# A nanobody against a bacterial PTS EIIA type-4 domain

Target, a bacterial PTS EIIA type-4 domain-containing protein: MTRALLITHGDLAQGLLSAATQIVGPITDVDCLSNRGLSRDELVLRIGEWLDRDEDPVLLLVDFPGSSCHISSSIALRTRPGRAPLLCGVNLMMLVGLVNKRHELSGDELSQACLESARRSLQCKETSA

Starting nanobody: QVQLQESGGGLVQAGGSLRLSCAASGRTISTFAMGWFRQAPGKEREFVAAINWNGGLTYDADSVKGRFAISRDNAKNTVYLQMNSLKPEDTAVYYCAANPYGSISGRESSYDYWGQGTQVTVSS

Folding the sequences together gives this model.
């Protein structure tokens, strides 16, 4: 079953995991890493150490494209080709989609399902006059 | 960079209770998930219980569900395992383990820091 790491600014990763737990019940093997108080080198190192824990399938979820979280994740993956898909723009439904699908999907199929869940959750309802 | 020290093990009769402690030093564990594992003689180490960073979620192995309870006191930088209704098959060395990434897991590979263990012996 795929392990995931949320790499975000502030407490966003923990907040997302807490909210997803309220929706789907207890969640295991979805970890959190904040860039708070870490240099880029420290963040890269911790992402790499997490990736290297075992050979199980993994997925990285980062806050937004171009962030230090995204850049650090890309650097950690540079020396680990093919190790993990990297998803940017994490939101609550991306995480709920992951939890619902990871026991039957992995790799590119899982990452595409997560992206689809995230994208469907972004809607704009026009205001009524 | 985190040192874990278990205590509270010992000899207890079946049906009895015991409370294990795990004191952490070197870093605060307030953002860590913590776990307990055990290893009986001649067996592989197995998961017992885990608690997330803020104590809002716990996860217990089926073999101990309803009998053991993991808890934490972040002010004391300490984690506990309350063990009730003990059985001879609970006899093992009990290890405290820490996941600095904060979520619960039953996987040994998710825990980066480990204590040296404390012996629990349950006599019949």
């Amino acid at each position: 079953m795929t392990r995931a790491l949320l790499i975000t600014h502030g407490d966003l990763a923990q907040g997302l995991l807490s909210a997803a737990t309220q929706i789907v019940g207890p969640i295991t093997d979805v970890d959190c890493l904040s860039n708070r108080g870490l240099s880029r080198d420290e963040l890269v190192l911790r992402i790499g150490e997490w990736l290297d824990r075992d050979e199980d399938p993994v997925l990285l979820l980062v806050d937004f494209p171009g962030s230090s979280c995204h850049i650090s994740s890309s650097i950690a993956l540079r020396t680990r080709p093919g190790r993990a898909p990297l998803l940017c723009g994490v939101n609550l439904m991306m995480l709920v989609g992951l939890v619902n699908k990871r026991h039957e999907l992995s790799g590119d199929e899982l990452s595409q399902a997560c992206l689809e869940s995230a994208r469907r959750s972004l809607q704009c309802k026009e205001t009524s006059a | 960079q985190v040192q874990l020290q278990e205590s509270g093990g010992g000899l207890v009769q079946a049906g009895g209770s015991l409370r294990l402690s795990c004191a952490a030093s070197g870093r605060t564990i307030s953002t860590f998930a913590m776990g307990w594992f055990r290893q009986a003689p001649g067996k592989e180490r197995e998961f017992v219980a885990a608690i997330n960073w803020n104590g809002g979620l716990t996860y217990d192995a089926d073999s101990v569900k309803g009998r053991f309870a993991i808890s934490r006191d972040n002010a004391k930088n300490t984690v506990y395992l309350q063990m009730n209704s003990l059985k001879p098959e609970d006899t093992a060395v009990y290890y405290c383990a820490a996941n600095p990434y904060g979520s619960i897991s039953g996987r040994e590979s998710s825990y980066d820091y480990w204590g040296q263990g404390t012996q629990v012996t349950v006599s019949s």

The site centres on the target's V30–L33 strand, with the P26–D29 loop leading into it, Q14 and L17 on one flank, and R46, W50 and R53 on the other. Target R3, D54 and D56 lie nearby. The nanobody's CDR3 runs along the strand, while its CDR2 residues W53, L57 and Y59 meet Q14, L17, P26 and T28.

All structures and outcomes here are computed predictions, not measurements. Numbering is sequential along each chain. Every swap is in the binder, and each variant is made from, and compared with, the best design so far.

## CDR3 along the strand

Does Y101M with S110G improve binding? No, it is predicted to be a large regression. Methionine keeps the backbone hydrogen bond to target C32, but loses the tyrosine's contact with target R53 and its hydrogen bond to the R46 backbone. G110 retains the backbone bond to target R53, so losing the tyrosine seems the likelier cause.

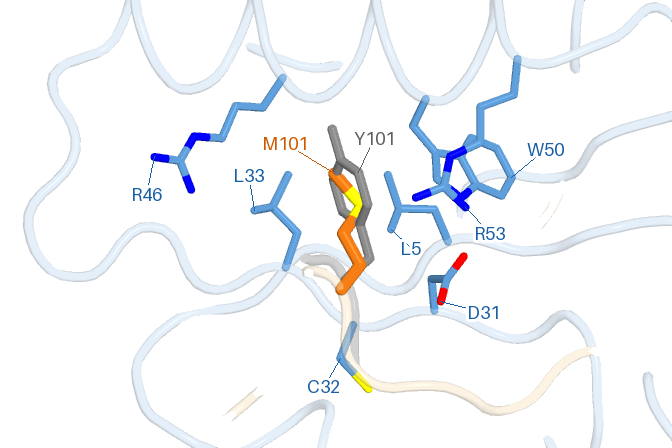
Y101M near target L33, R46, W50 and R53, with the old side chain gray, the new one orange and target residues blue. The close-ups each come from a single predicted structure, whose polar contacts are dashed; the text follows the consensus of the predictions, so the two can differ.

Is G102F with S105Y a help, a hindrance or neither? A major predicted hindrance. F102 reaches target Q14 and bonds to C32 through its backbone, while Y105 trades a hydrogen bond to target D29 for contact with P26. The nanobody shifts, and its N99 loses hydrogen bonds to target D31 and R53. Two rings may be more than the original fit can accommodate.

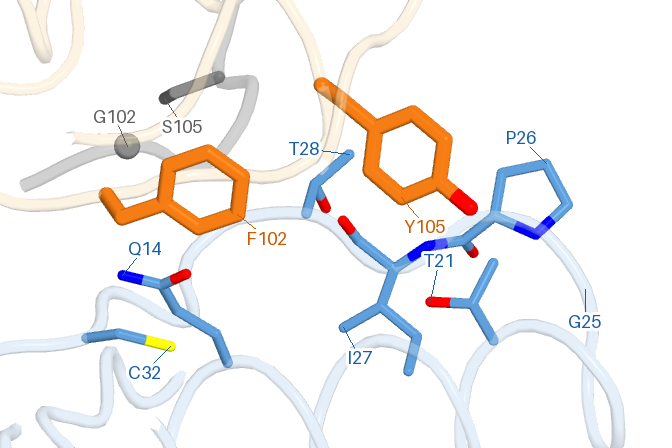
G102F and S105Y near target Q14, P26 and C32.

Is I104M beneficial, detrimental or neutral? Neutral in the prediction, so it is set aside. Methionine gives up contact with target T28 but preserves the backbone hydrogen bond to D29, which may matter more here than the side chain.

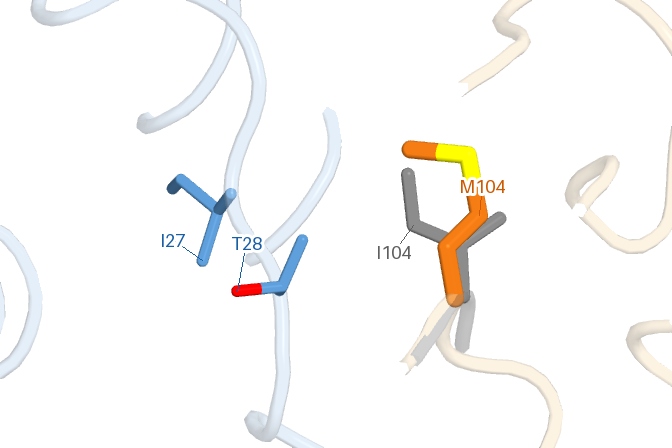
I104M beside target I27 and T28.

Which way does binding move with I104V and R107Y? Sharply downward in the prediction, with no reliable placement of the nanobody. Binder I104 had lain against target T28, and R107 had formed salt bridges with target D29, D54 and D56. Tyrosine cannot supply that positive charge, a plausible cause, though the valine may contribute.

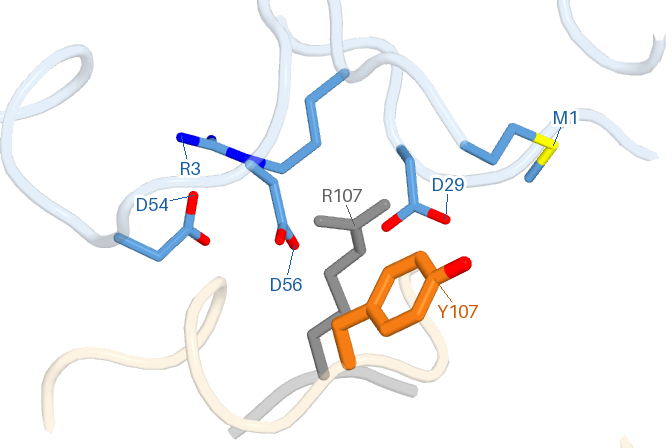
R107Y with target R3, D29, D54 and D56.

## CDR1 and CDR2 at the rim

Does F32D with L57S improve binding? Yes, an improvement is predicted, and both swaps are carried forward. CDR1 position 32 makes no lasting target contact before or after. In CDR2, leucine had rested on target P26, whereas serine only grazes T21 and P26. Binder I104 gains contact with target I27, and binder R27 no longer sits near the like-charged target R46. These indirect changes may help, but neither swap can be credited alone.

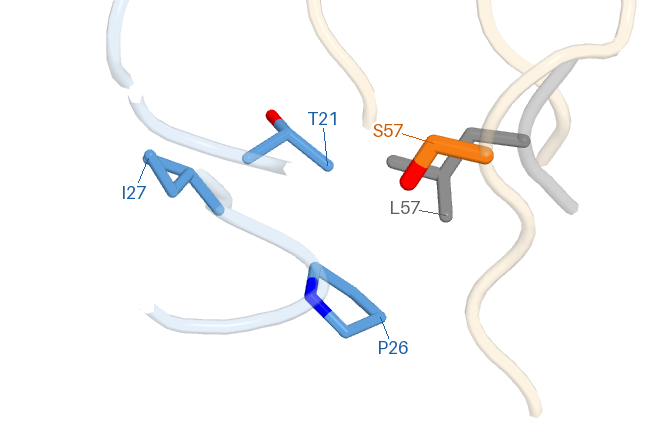
L57S beside target T21, P26 and I27.

## CDR3 from the helices to the loop

Do Y101R and G102Y help, hinder or do neither? They are predicted to hinder greatly. R101 gains a salt bridge to target D31, but abandons L33 and W50 and brings positive charge near R53. Y102 hydrogen-bonds to target Q14, while binder N99 and S103 lose hydrogen bonds. The new contacts apparently cannot replace the original tyrosine's fit and the bonds around it.

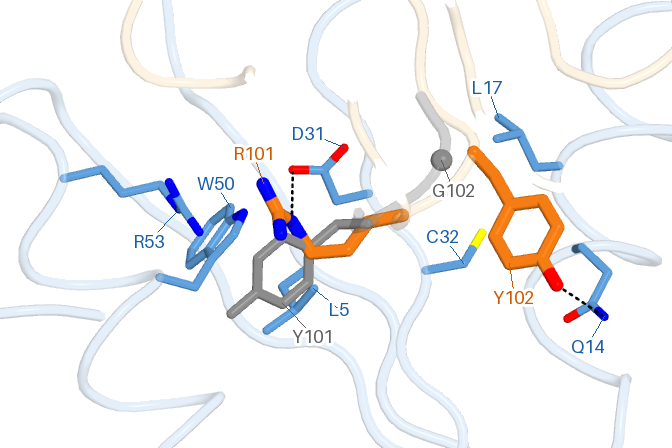
Y101R and G102Y among target Q14, D31, W50 and R53.

Would you call S105E beneficial, detrimental or neutral? Strongly detrimental in the model, which no longer finds a dependable binding position. The binder's serine had hydrogen-bonded to target D29. Glutamate is longer and brings negative charge toward that aspartate and nearby D31, so crowding and repulsion are both plausible.

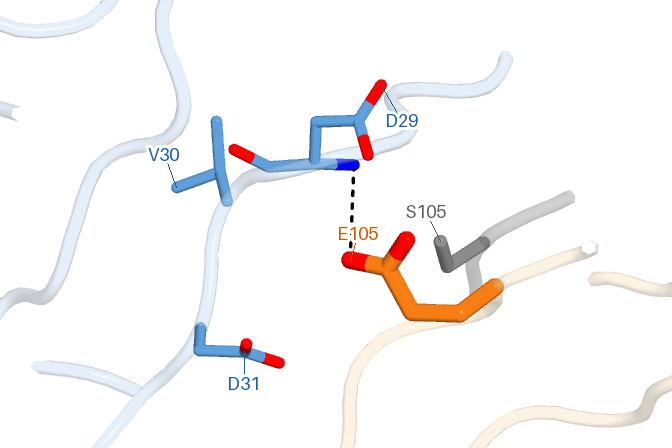
S105E beside target D29, V30 and D31.

Where does binding go with I104M and G106P? Upward in the prediction, and both swaps are kept. M104 gives up contact with target I27 and T28 but holds the backbone bond to D29. Proline settles against target T28, where glycine had no steady contact, and may also stiffen the loop. Since I104M alone was neutral in an earlier design, proline probably drives the gain, alone or with methionine.

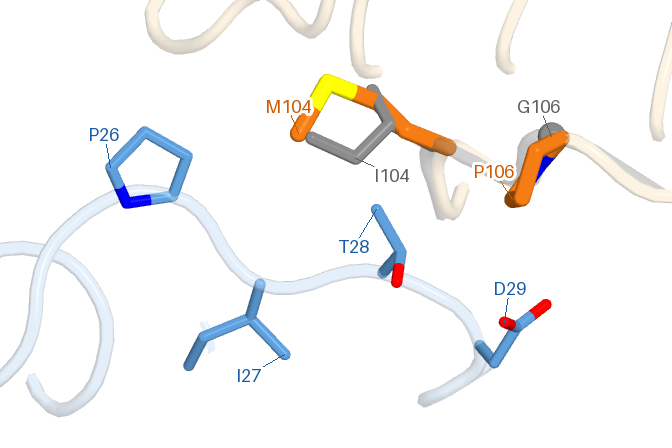
I104M and G106P along target P26 to D29.

## The flanks and the strand

Is S57A with P100I an improvement? No; predicted binding is neither better nor worse, and the best design so far stands. A57 only brushes target T21. I100 skims target R46 and R53, much as proline skimmed R53. Such light contacts may explain the indifference.

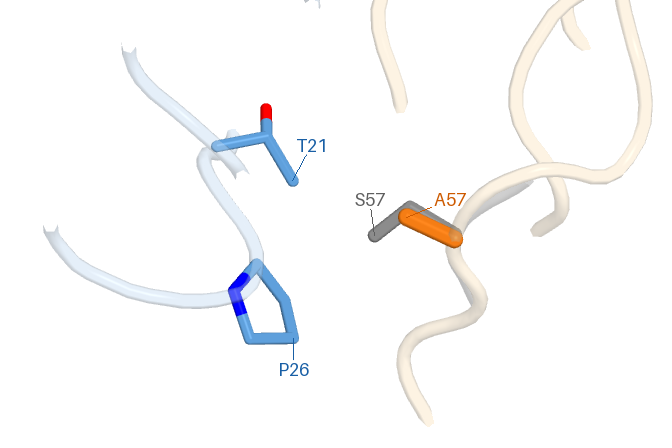
S57A near target T21 and P26.

What is the verdict on P100A with G102S: help, hindrance or neither? Neither, the model suggests, so they are not kept. A100 makes only glancing contact with target R46 and R53. S102 adds a hydrogen bond to target Q14, and binder Y101 adds one to R46. A small polar residue seems to fit at 102, but extra hydrogen bonds need not bring a gain.

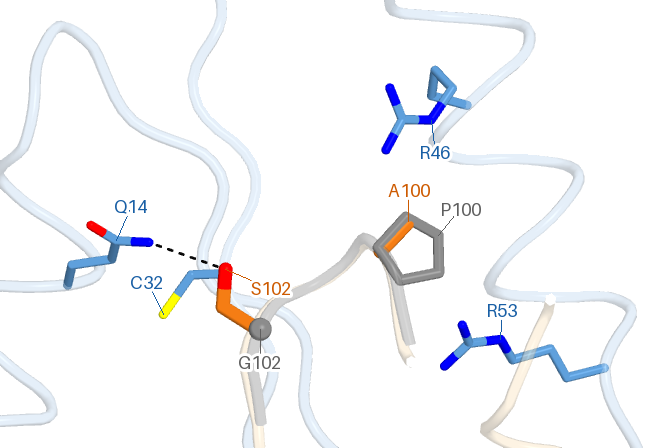
P100A and G102S with target Q14, C32, R46 and R53.

Which label suits S110G: beneficial, detrimental or neutral? Neutral, as computed, and it is left behind. The hydrogen bond to target R53 comes from the binder's backbone, so glycine makes it too. This strengthens the case that Y101M caused the earlier loss when the two were paired.

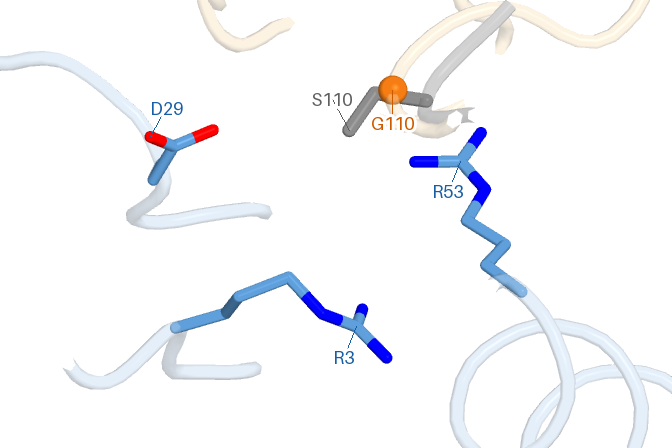
S110G with target R3, D29 and R53.

In which direction do Y59K and Y101D move binding? Far downward in the prediction, leaving the nanobody's position uncertain. Binder Y59 had leaned on target T28, and Y101 on D31, L33, W50 and R53. Both rings are lost, and aspartate at 101 would face the like-charged target D31. The swaps' shares cannot be separated.

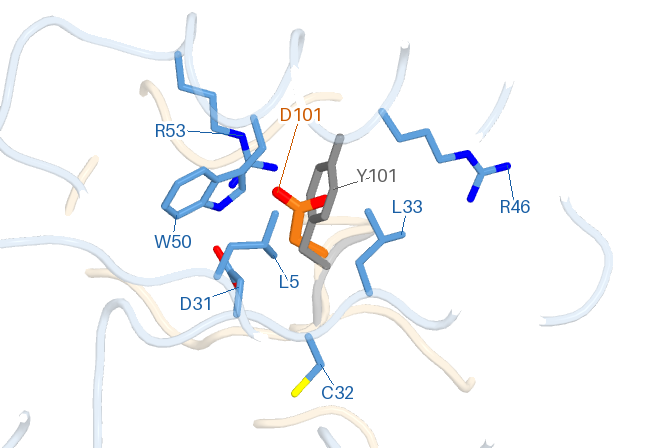
Y101D, laid onto the earlier design's pose, among target D31, L33, W50 and R53.

Does P100Y with S105N bind better? No, the model shows a large regression. Y100 rests against target R46, and N105 replaces serine's bond to target D29 with bonds to the D29 backbone and D31. Meanwhile binder W53 loses contact with target L17, and S103 with V30. The larger side chains may disturb the fit, though the contacts do not say which is responsible.

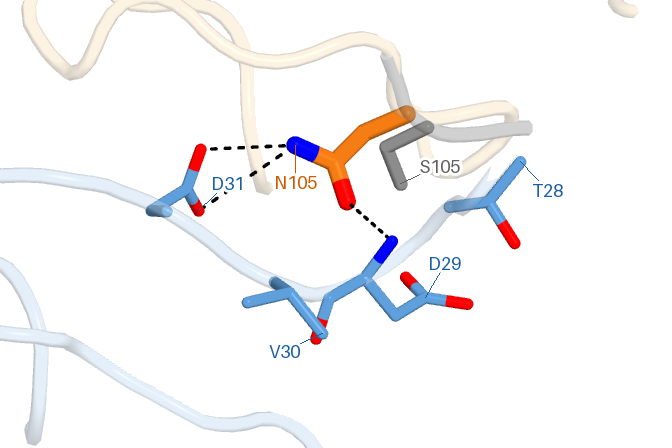
S105N beside target T28 to D31.

Is S103G a help, a hindrance or neither? A predicted help, and it joins the best design so far. Glycine keeps the backbone hydrogen bond to target D31, while shedding serine's bond to the V30 backbone and its close contact with V30 and D31. The contacts do not explain the gain; perhaps glycine lets the loop follow the strand with less strain.

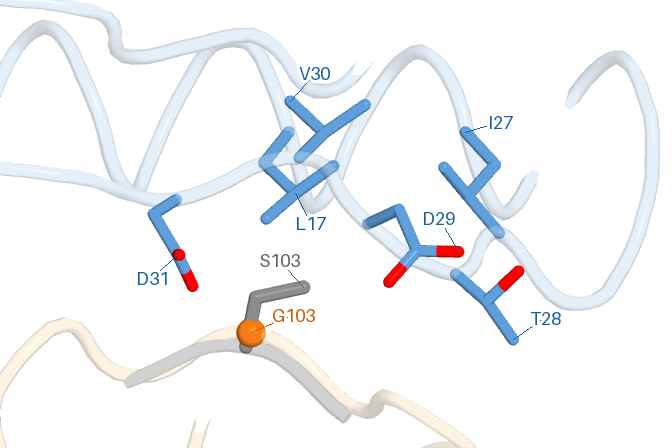
S103G near target L17, V30 and D31.

## CDR3 around the target's aspartates

Does S109G count as beneficial, detrimental or neutral? Neutral by prediction, so serine stays. Glycine loses the hydrogen bond to target D54 and only grazes R53, suggesting that this bond is dispensable.

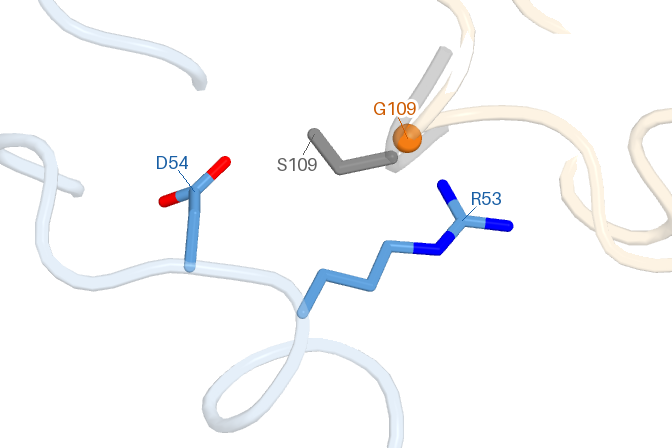
S109G beside target R53 and D54.

Which way does R107F take binding? Steeply downward, as modelled. Phenylalanine still touches target D29, but loses the salt bridges to D29, D54 and D56 and the hydrogen bond to the M1 backbone. This lone swap suggests that the acidic cluster needs arginine's charge and hydrogen bonding, despite target R3 being close.

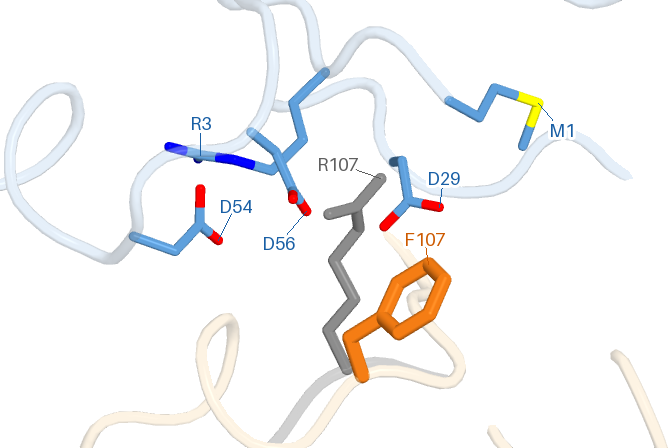
R107F with target M1, R3, D29, D54 and D56.

Does S110K represent an improvement? No, a regression is predicted. Lysine keeps the backbone bond to target R53 and adds salt bridges to D54 and D56, but presses against the positive R3. Binder R107 loses its bond to target M1 and its snug contact with R3 and D29. A second positive side chain seems to compete with the arginine already there.

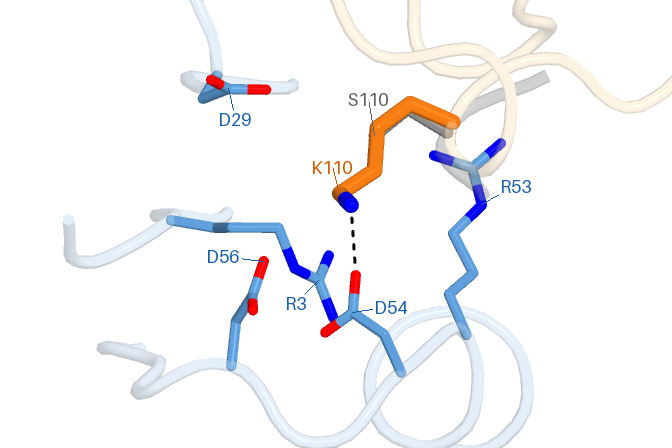
S110K among target R3, R53, D54 and D56.

Are G103T and S105N a help, a hindrance or neither? A large predicted hindrance. T103 touches target L17, V30 and D31 and hydrogen-bonds to the latter two, while N105 lies against target D29 without serine's hydrogen bond. Either could be responsible: removing the side chain at 103 helped, and both variants containing S105N fare badly.

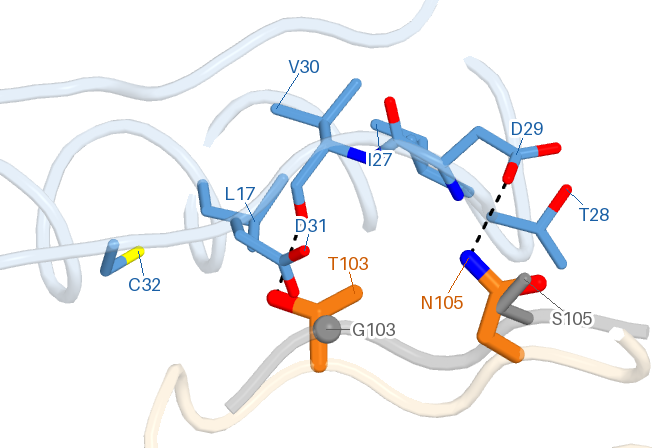
G103T and S105N with target L17, D29, V30 and D31.

## The whole interface

The best design overall carries F32D, L57S, S103G, I104M and G106P. It is predicted to bind far better than the start, and its interface is modelled with confidence.

Final nanobody: QVQLQESGGGLVQAGGSLRLSCAASGRTISTDAMGWFRQAPGKEREFVAAINWNGGSTYDADSVKGRFAISRDNAKNTVYLQMNSLKPEDTAVYYCAANPYGGMSPRESSYDYWGQGTQVTVSS

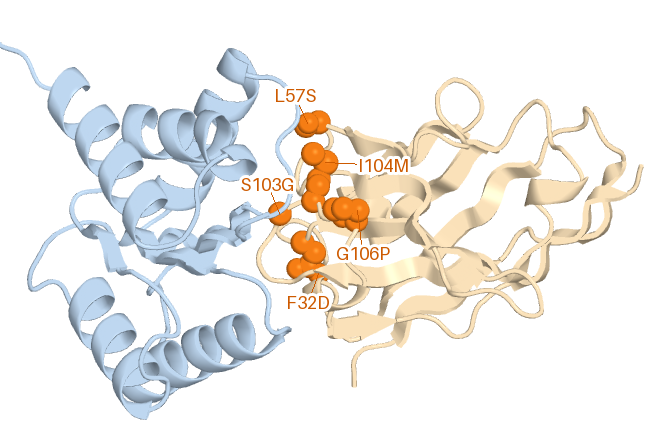
The final complex, with the target pale blue, the binder pale orange and side chains that differ from the start as orange spheres.

## What this target wants

The predictions favor a CDR3 whose backbone hydrogen-bonds to target D29, D31 and C32 through binder positions 104, 103 and 101. Two large side chains appear to anchor it: tyrosine at 101 against target L33, W50 and R53, and arginine at 107 among target D29, D54 and D56. Between them, the predictions favor glycine at 103, serine at 105 to bond with target D29, and proline at 106 against T28, alongside methionine at 104.

Binder N99 and D112 add polar contacts with target R53, while W53 covers target Q14 and L17 and Y59 covers T28, though none of these was changed alone. Aspartate at 32 and serine at 57 are favored as a pair. Small residues are tolerated at 57, 100, 102, 109 and 110.

The predictions argue against replacing Y101 or R107, enlarging or adding negative charge at 105, and putting lysine at 110. Aromatic rings at 100 or 102 and threonine at 103 are also suspect, although each was seen only with another swap. Here, added contacts that disturb the existing fit tend to lower predicted binding.